Designing a Minibinder for a DUF1541 Protein

A proline sits beside a methionine in a loop of our target, offering a nonpolar ring in a site that also holds acidic and polar side chains. The target is a DUF1541 domain-containing protein from Enterococcaceae, possibly just one domain of it, and the binder is a helical miniprotein of 74 residues.

Target sequence: MNHMDHMHHDESSHLPPGIKVATNVKYPVGARIELLTDHMSDMYHAKAIVDGVYDTTVYSVTYNDTNTNEQITDHKWVVDGEVKYEGSVEVGEQVTILAKHMPGMQGATGTIERMTTEPVYMIDYYSSDQDRWIKNHQWVVESEIKSGEE

Starting binder: MESVRDRVFRALFELLDELEEKRELDPHVLEYWRRMSDRLRDKAEREKYDDEKIMKIGLILYNAIMKWLEEQRQ

Structure prediction before any mutation:
Amino acid sequence: MNHMDHMHHDESSHLPPGIKVATNVKYPVGARIELLTDHMSDMYHAKAIVDGVYDTTVYSVTYNDTNTNEQITDHKWVVDGEVKYEGSVEVGEQVTILAKHMPGMQGATGTIERMTTEPVYMIDYYSSDQDRWIKNHQWVVESEIKSGEE
Amino acid sequence: MESVRDRVFRALFELLDELEEKRELDPHVLEYWRRMSDRLRDKAEREKYDDEKIMKIGLILYNAIMKWLEEQRQ
């Protein structure tokens, strides 16, 4: 049962409906990892800690930002519970984005660019620019991570 | 004398810097508005937008940021 409540929600730590906790994953909750992607500034090679690991279909999308109408190309990532579609979804088809990771996403019409089912991670990462931990970042996928090795 | 473009985007970045200092916005939201403002400033320079278009884009960004702030306070 999800919390479809009213209060508010624009918190990036809120889990989408239908998401399932993954088992037998390469990096369990609490693992120290290093990021191999730069979805946000200063993520590449940043230290991170796994907050959650989930099994779901994961998409990258191209959409027009609802605030500025700027096209956002190949945005990584939204999960299946964060898109609305009829029937099944395939690369190249349009969906309505329900994700609230950042402003300008919710309600946009997106085109699916990529799909994957590898485990998807919520993480905390250390931002060198801000000199603090950024909490509950959604999402990175398993191929975008390596062990932090302690 | 600063150009209209430079004045508008400086005001936006100063606002974002102040919000970061006061921790008024979620860090993800703040980073996104910085990236969007940077992107639109670069586009305005590259495509040589006139002052009227710069003012309109600046207002769109300002209003969107202020709307987000208001929603966070509720």

All structures and outcomes here are computed predictions, so experiments might tell a different story.

That proline is target Pro103, initially met by binder Val29, Tyr32 and Trp33 from helix 2 and Trp68 from helix 3. Helix 2 also reaches target Met40 and Glu70. Each round makes paired replacements in the template, the best binder so far, so any credit or blame for a single replacement is an inference.

What happens with p.Glu31Gln in helix 2 and p.Lys56Asn in helix 3?

Prediction: Computed binding is about level, and the template stays. Gln31 keeps the contact with target Met40 and trades hydrogen bonds to target Ser41 for bonding to target Tyr125, perhaps an even exchange. Neither residue at position 56 holds onto the target.

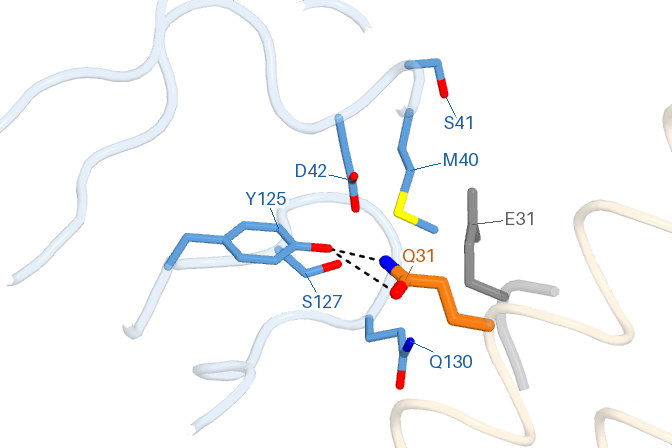
The p.Glu31Gln replacement near target Met40, Ser41 and Tyr125, with the old side chain gray, the new one orange and target residues blue. Throughout, dashed lines are the polar contacts of just the one model drawn; only those that persist from model to model count as bonds in the text.

How about p.Trp33Tyr in helix 2 with p.Gln72Tyr in helix 3?

Prediction: This variant is predicted to bind far worse and is dropped. Trp33 rests against target Asn67 and Pro103 in the template, while Gln72 has no lasting partner. The variant cannot be placed reliably, so its contacts offer no explanation.

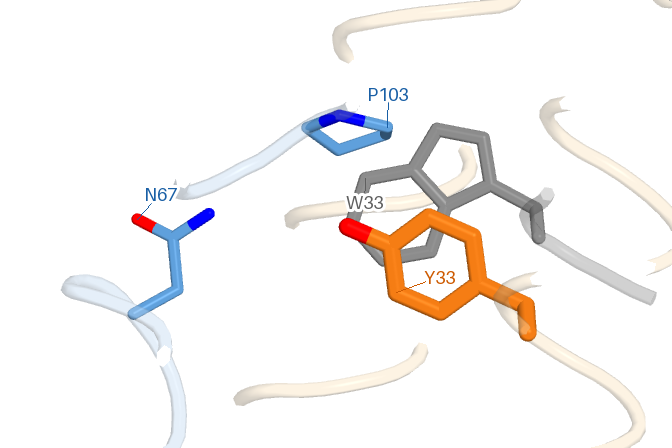
The p.Trp33Tyr replacement with target Asn67 and Pro103.

What follows from p.Asp26Glu, in the loop before helix 2, and p.Arg35Lys, within that helix?

Prediction: Computed binding goes up, and both replacements enter the template. Glu26 grazes target Gln130 and Arg132, where Asp26 has no stable contact. Lys35 gives up the arginine's hydrogen bond to the target His39 backbone and its contacts with target Met40 and Ser41. Meanwhile binder His28 leaves target His137 for Met102 and the His101 backbone, a rearrangement that may outweigh those losses.

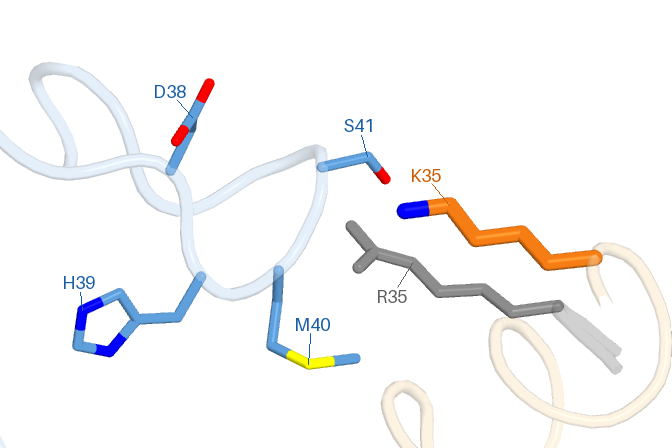
The p.Arg35Lys replacement with target His39, Met40 and Ser41.

What would you expect of p.Met36Ser in helix 2 with p.Gln72Trp in helix 3?

Prediction: Computed binding goes down sharply, so the template stands. Met36 lies across target Asp65, Thr68 and Glu70, whereas serine only brushes Thr68, probably being too short to cover that surface. Binder Arg39 also loses its packing against target Glu70 and its bond to the Gln71 backbone. Position 72 stays out of the interface.

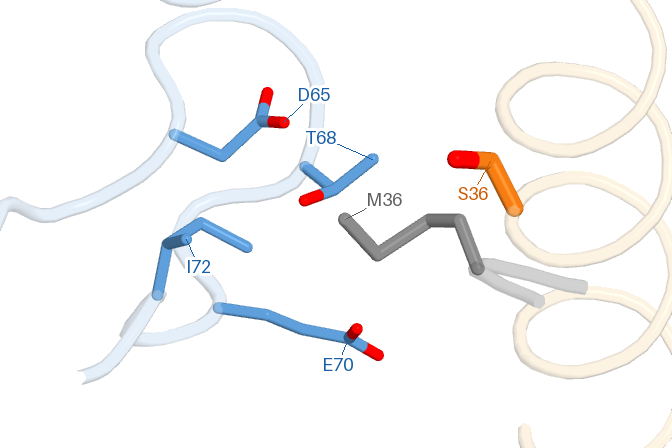
The p.Met36Ser replacement with target Asp65, Thr68 and Glu70.

Suppose helix 2 receives p.His28Tyr and p.Glu31Trp?

Prediction: The pair is predicted to bind much worse and is left behind. Hydrogen bonds from His28 to the target His101 backbone and from Glu31 to target Ser41 vanish. The binder moves, with Tyr28 against target His9 and Trp31 against target Met40 and Met102, and binder Val29 leaves target Pro103. The larger rings may not fit the original seating.

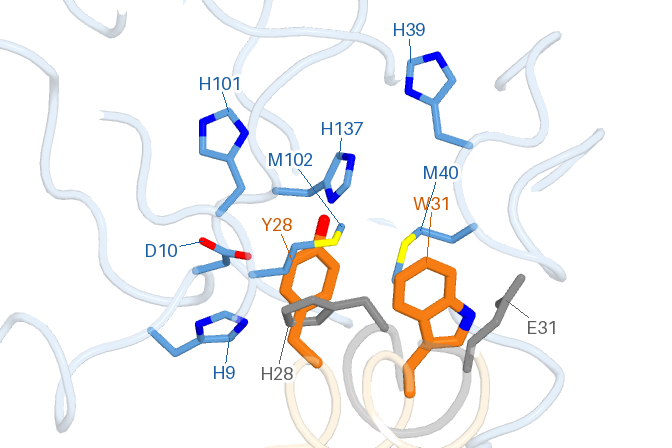
The p.His28Tyr and p.Glu31Trp replacements with target His9, Met40, His101 and Met102.

Where do p.Glu26Val in the loop and p.Met36Asp in helix 2 take us?

Prediction: Computed binding goes far down, and neither is kept. Val26 loses the glutamate's light contacts. The binder repositions, and Asp36 forms a salt bridge with target Arg32, away from the methionine's patch. A carboxylate plausibly sits poorly near target Asp65 and Glu70.

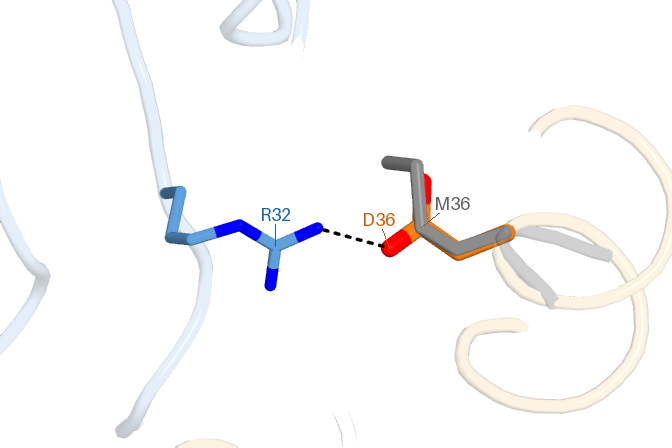
The p.Met36Asp replacement with target Arg32, the old binder laid onto the new pose.

And p.Glu26Leu in the loop with p.Glu31Pro in helix 2?

Prediction: This design is expected to bind far worse, leaving the template unchanged. Leu26 finds no regular partner, and Pro31 only skims target Gln130 in a displaced binder, abandoning target Met40 and Ser41. Proline lacks a backbone amide hydrogen and may distort the helix.

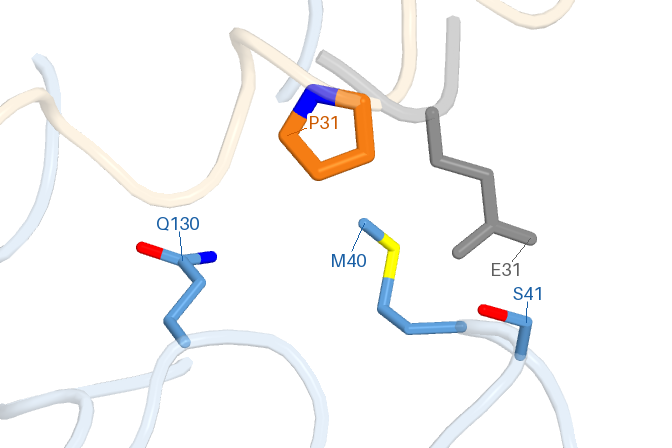
The p.Glu31Pro replacement with target Met40, Ser41 and Gln130.

What does a round with p.Arg39Glu in helix 2 and p.Ala64Leu in helix 3 bring?

Prediction: Computed binding goes down, and the pair is set aside. Arg39 forms a salt bridge with target Glu70 and bonds to the Gln71 backbone; glutamate instead puts negative charge beside Glu70, which likely repels it. Leu64 meets target Asn67 more loosely than alanine does, and the binder changes position.

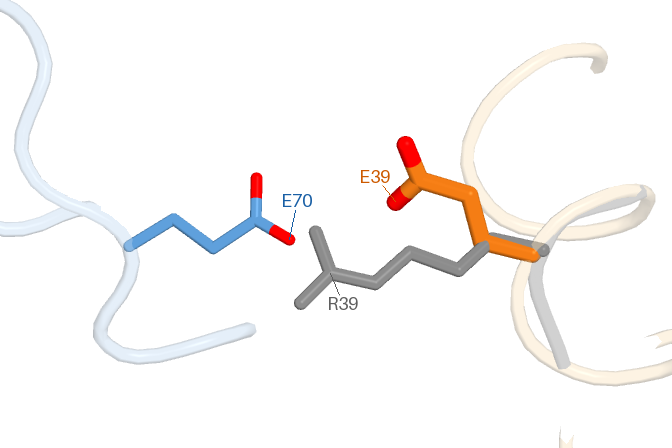
The p.Arg39Glu replacement with target Glu70, the old binder laid onto the new pose.

How does the binder take p.Arg23Leu in the loop and p.Pro27Asp early in helix 2?

Prediction: It is predicted to bind far worse, so the template remains. There, Arg23 bonds to the target Gln130 backbone and Pro27 leans on target Gln130 and Ile134. The variant has no dependable docked structure, so blaming the loss of those contacts is conjecture.

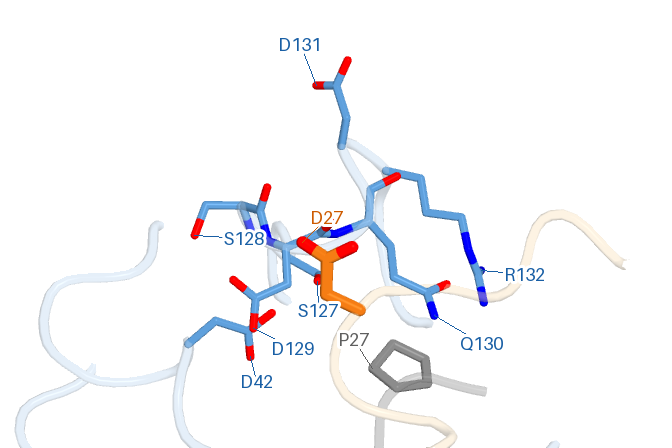
The p.Pro27Asp replacement with target Asp42, Asp129 and Gln130, the variant laid onto the earlier design's pose.

What about p.Trp33Phe and p.Arg41Ser, both in helix 2?

Prediction: The variant is predicted to bind better and becomes the template. Phe33 keeps the tryptophan's contact with target Pro103 but lets go of target Asn67, and binder position 41 engages nothing consistently before or after. The contacts do not explain the gain.

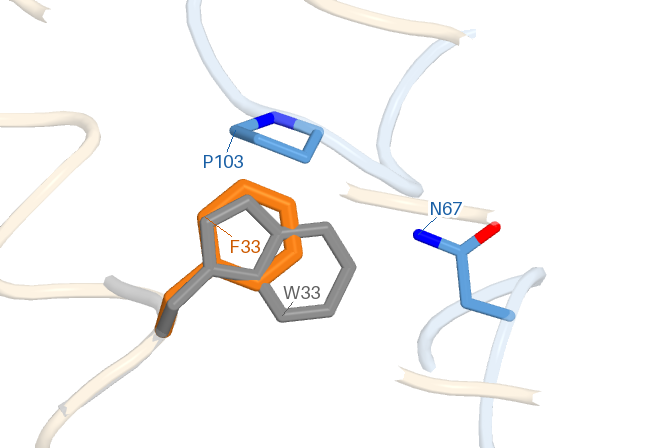
The p.Trp33Phe replacement with target Asn67 and Pro103.

Which way do p.Glu31Asp and p.Tyr32Gln, neighbors in helix 2, move things?

Prediction: Computed binding goes down steeply, and both are discarded. Asp31 loses the bond to the target Ser41 backbone and scarcely reaches target His39 and Met40. Tyr32 bonds to target Asp65 and Asn67 and covers Met102 and Pro103, of which glutamine retains only Met102. Lost reach and lost ring surface may both matter.

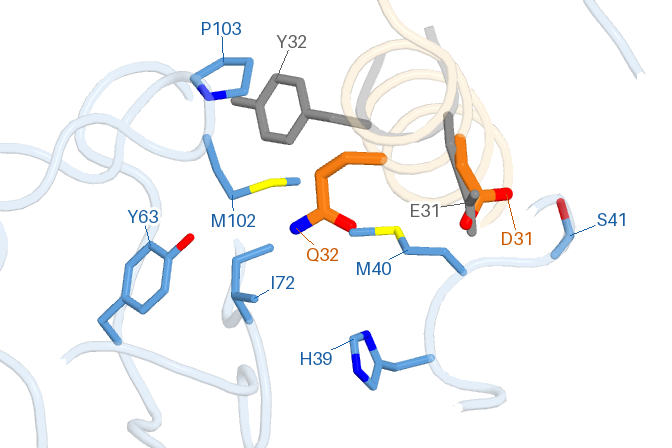
The p.Tyr32Gln and p.Glu31Asp replacements with target Met40, Ser41, Met102 and Pro103.

What if the same positions receive p.Glu31Lys and p.Tyr32Phe?

Prediction: Computed binding goes up, and the template takes both. Lys31 stays against target Met40 without the bond to target Ser41. Phe32 gives up the tyrosine's hydrogen bonds and nestles among target Met40, Ile72, Met102 and Pro103, while binder Ile60 gains contact with target Thr68. That nonpolar cluster seems to suit a ring without a hydroxyl.

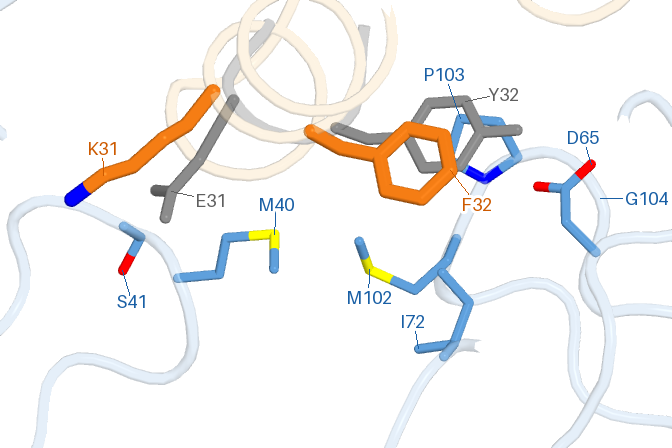
The p.Tyr32Phe and p.Glu31Lys replacements with target Met40, Ile72, Met102 and Pro103.

How do p.Arg23His in the loop and p.Trp68Tyr in helix 3 fare?

Prediction: The design is predicted to bind much worse and is not retained. Arg23 by now bonds to the backbones of target Gln130 and Asp131 and lies along Arg132, while histidine makes only glancing contact. Trp68 spans target His101, Met102 and Pro103, but tyrosine reaches just Pro103. Both new side chains may be too small.

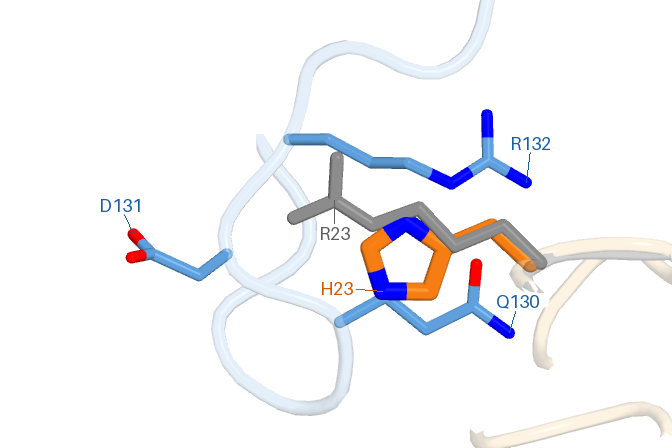
The p.Arg23His replacement with target Gln130, Asp131 and Arg132.

What is your guess for p.Leu25Tyr in the loop with p.Ile60Asn in helix 3?

Prediction: Computed binding goes down, and the template holds. Tyr25 keeps a backbone hydrogen bond to target Gln130 and also bonds to target Arg132, though binder Arg23 no longer lies along that residue. Ile60 rests on target Asn67 and Thr68, whereas Asn60 hardly meets Asn67. The lost packing may cost more than the added bonding returns.

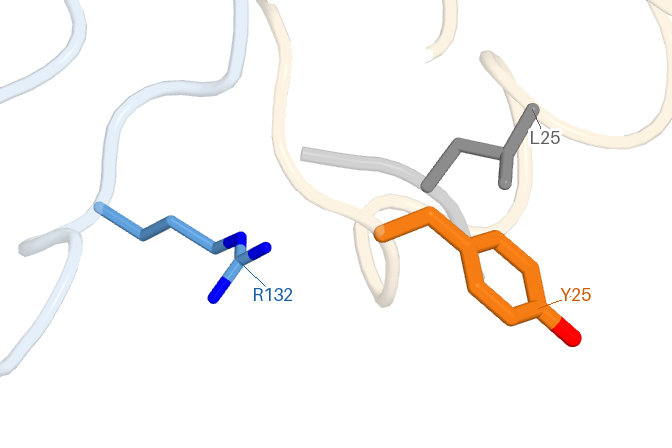
The p.Leu25Tyr replacement with target Arg132.

What comes of p.Phe32Tyr and p.Leu40Phe in helix 2?

Prediction: This round's variant is predicted to bind far worse and is passed over. Tyr32 regains its bonds to target Asp65 and Asn67 but leaves target Met40 and Ile72. Phe40 keeps the leucine's contact with target Thr68 but not Glu70, and binder Lys43 loses its salt bridge to that glutamate. This fits a preference for phenylalanine at 32, although bulk at 40 could also be responsible.

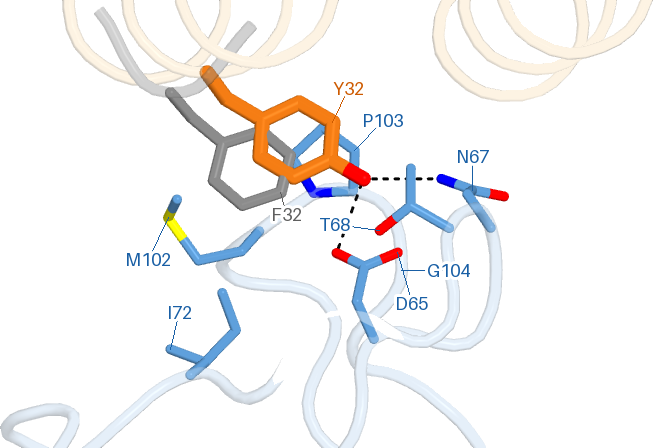
The p.Phe32Tyr replacement with target Asp65, Asn67, Ile72, Met102 and Pro103.

How would p.His28Phe and p.Lys31Val in helix 2 turn out?

Prediction: Computed binding goes down, and neither is adopted. Phe28 contacts target Met40 and Met102, but its ring cannot make the histidine's hydrogen bond to the target His101 backbone, a possible cause. Val31, like lysine, touches target Met40, while binder Arg23 loses its bond to target Asp131 and its packing against Arg132.

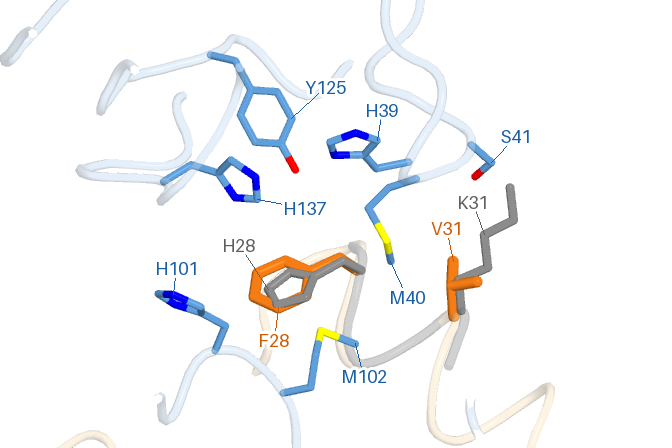
The p.His28Phe and p.Lys31Val replacements with target Met40, His101 and Met102.

The best design overall carries p.Asp26Glu, p.Glu31Lys, p.Tyr32Phe, p.Trp33Phe, p.Arg35Lys and p.Arg41Ser. It is predicted to bind far better than the start, with a confidently modelled interface.

Final binder: MESVRDRVFRALFELLDELEEKRELEPHVLKFFRKMSDRLSDKAEREKYDDEKIMKIGLILYNAIMKWLEEQRQ

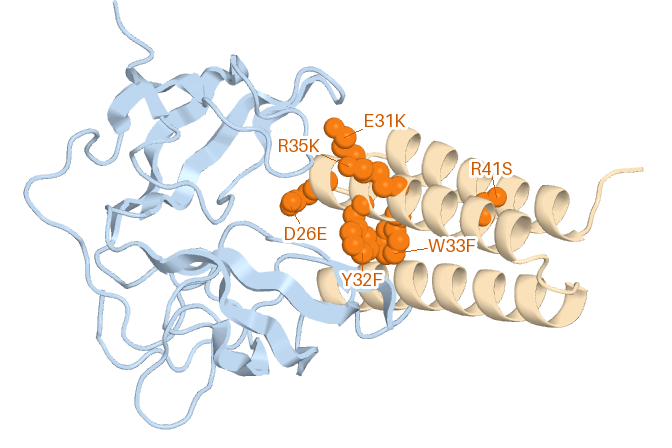
The whole final complex, with the target pale blue, the binder pale orange and side chains that differ from the start as orange spheres.

So what does this target want? Around its Met40, Ile72, Met102 and Pro103, the predictions favor aromatic cover from binder Phe32, Phe33 and Trp68, with His28 bonding to the nearby target backbone and Lys31 resting on Met40. Along target Asn67, Thr68 and Glu70, they favor nonpolar Met36, Leu40 and Ile60 on the binder, with positive Arg39 and Lys43 pairing with Glu70. At the target's Gln130 loop, they favor the long reach of binder Arg23 and the ring of Pro27.

With the caution that every replacement is tested alongside another, the predictions argue against negative charge at binder positions 27, 36 and 39, smaller side chains at 23, 36 and 68, polar ones at 32 and 60, bulkier rings at 28 and 40, and proline or tryptophan at 31.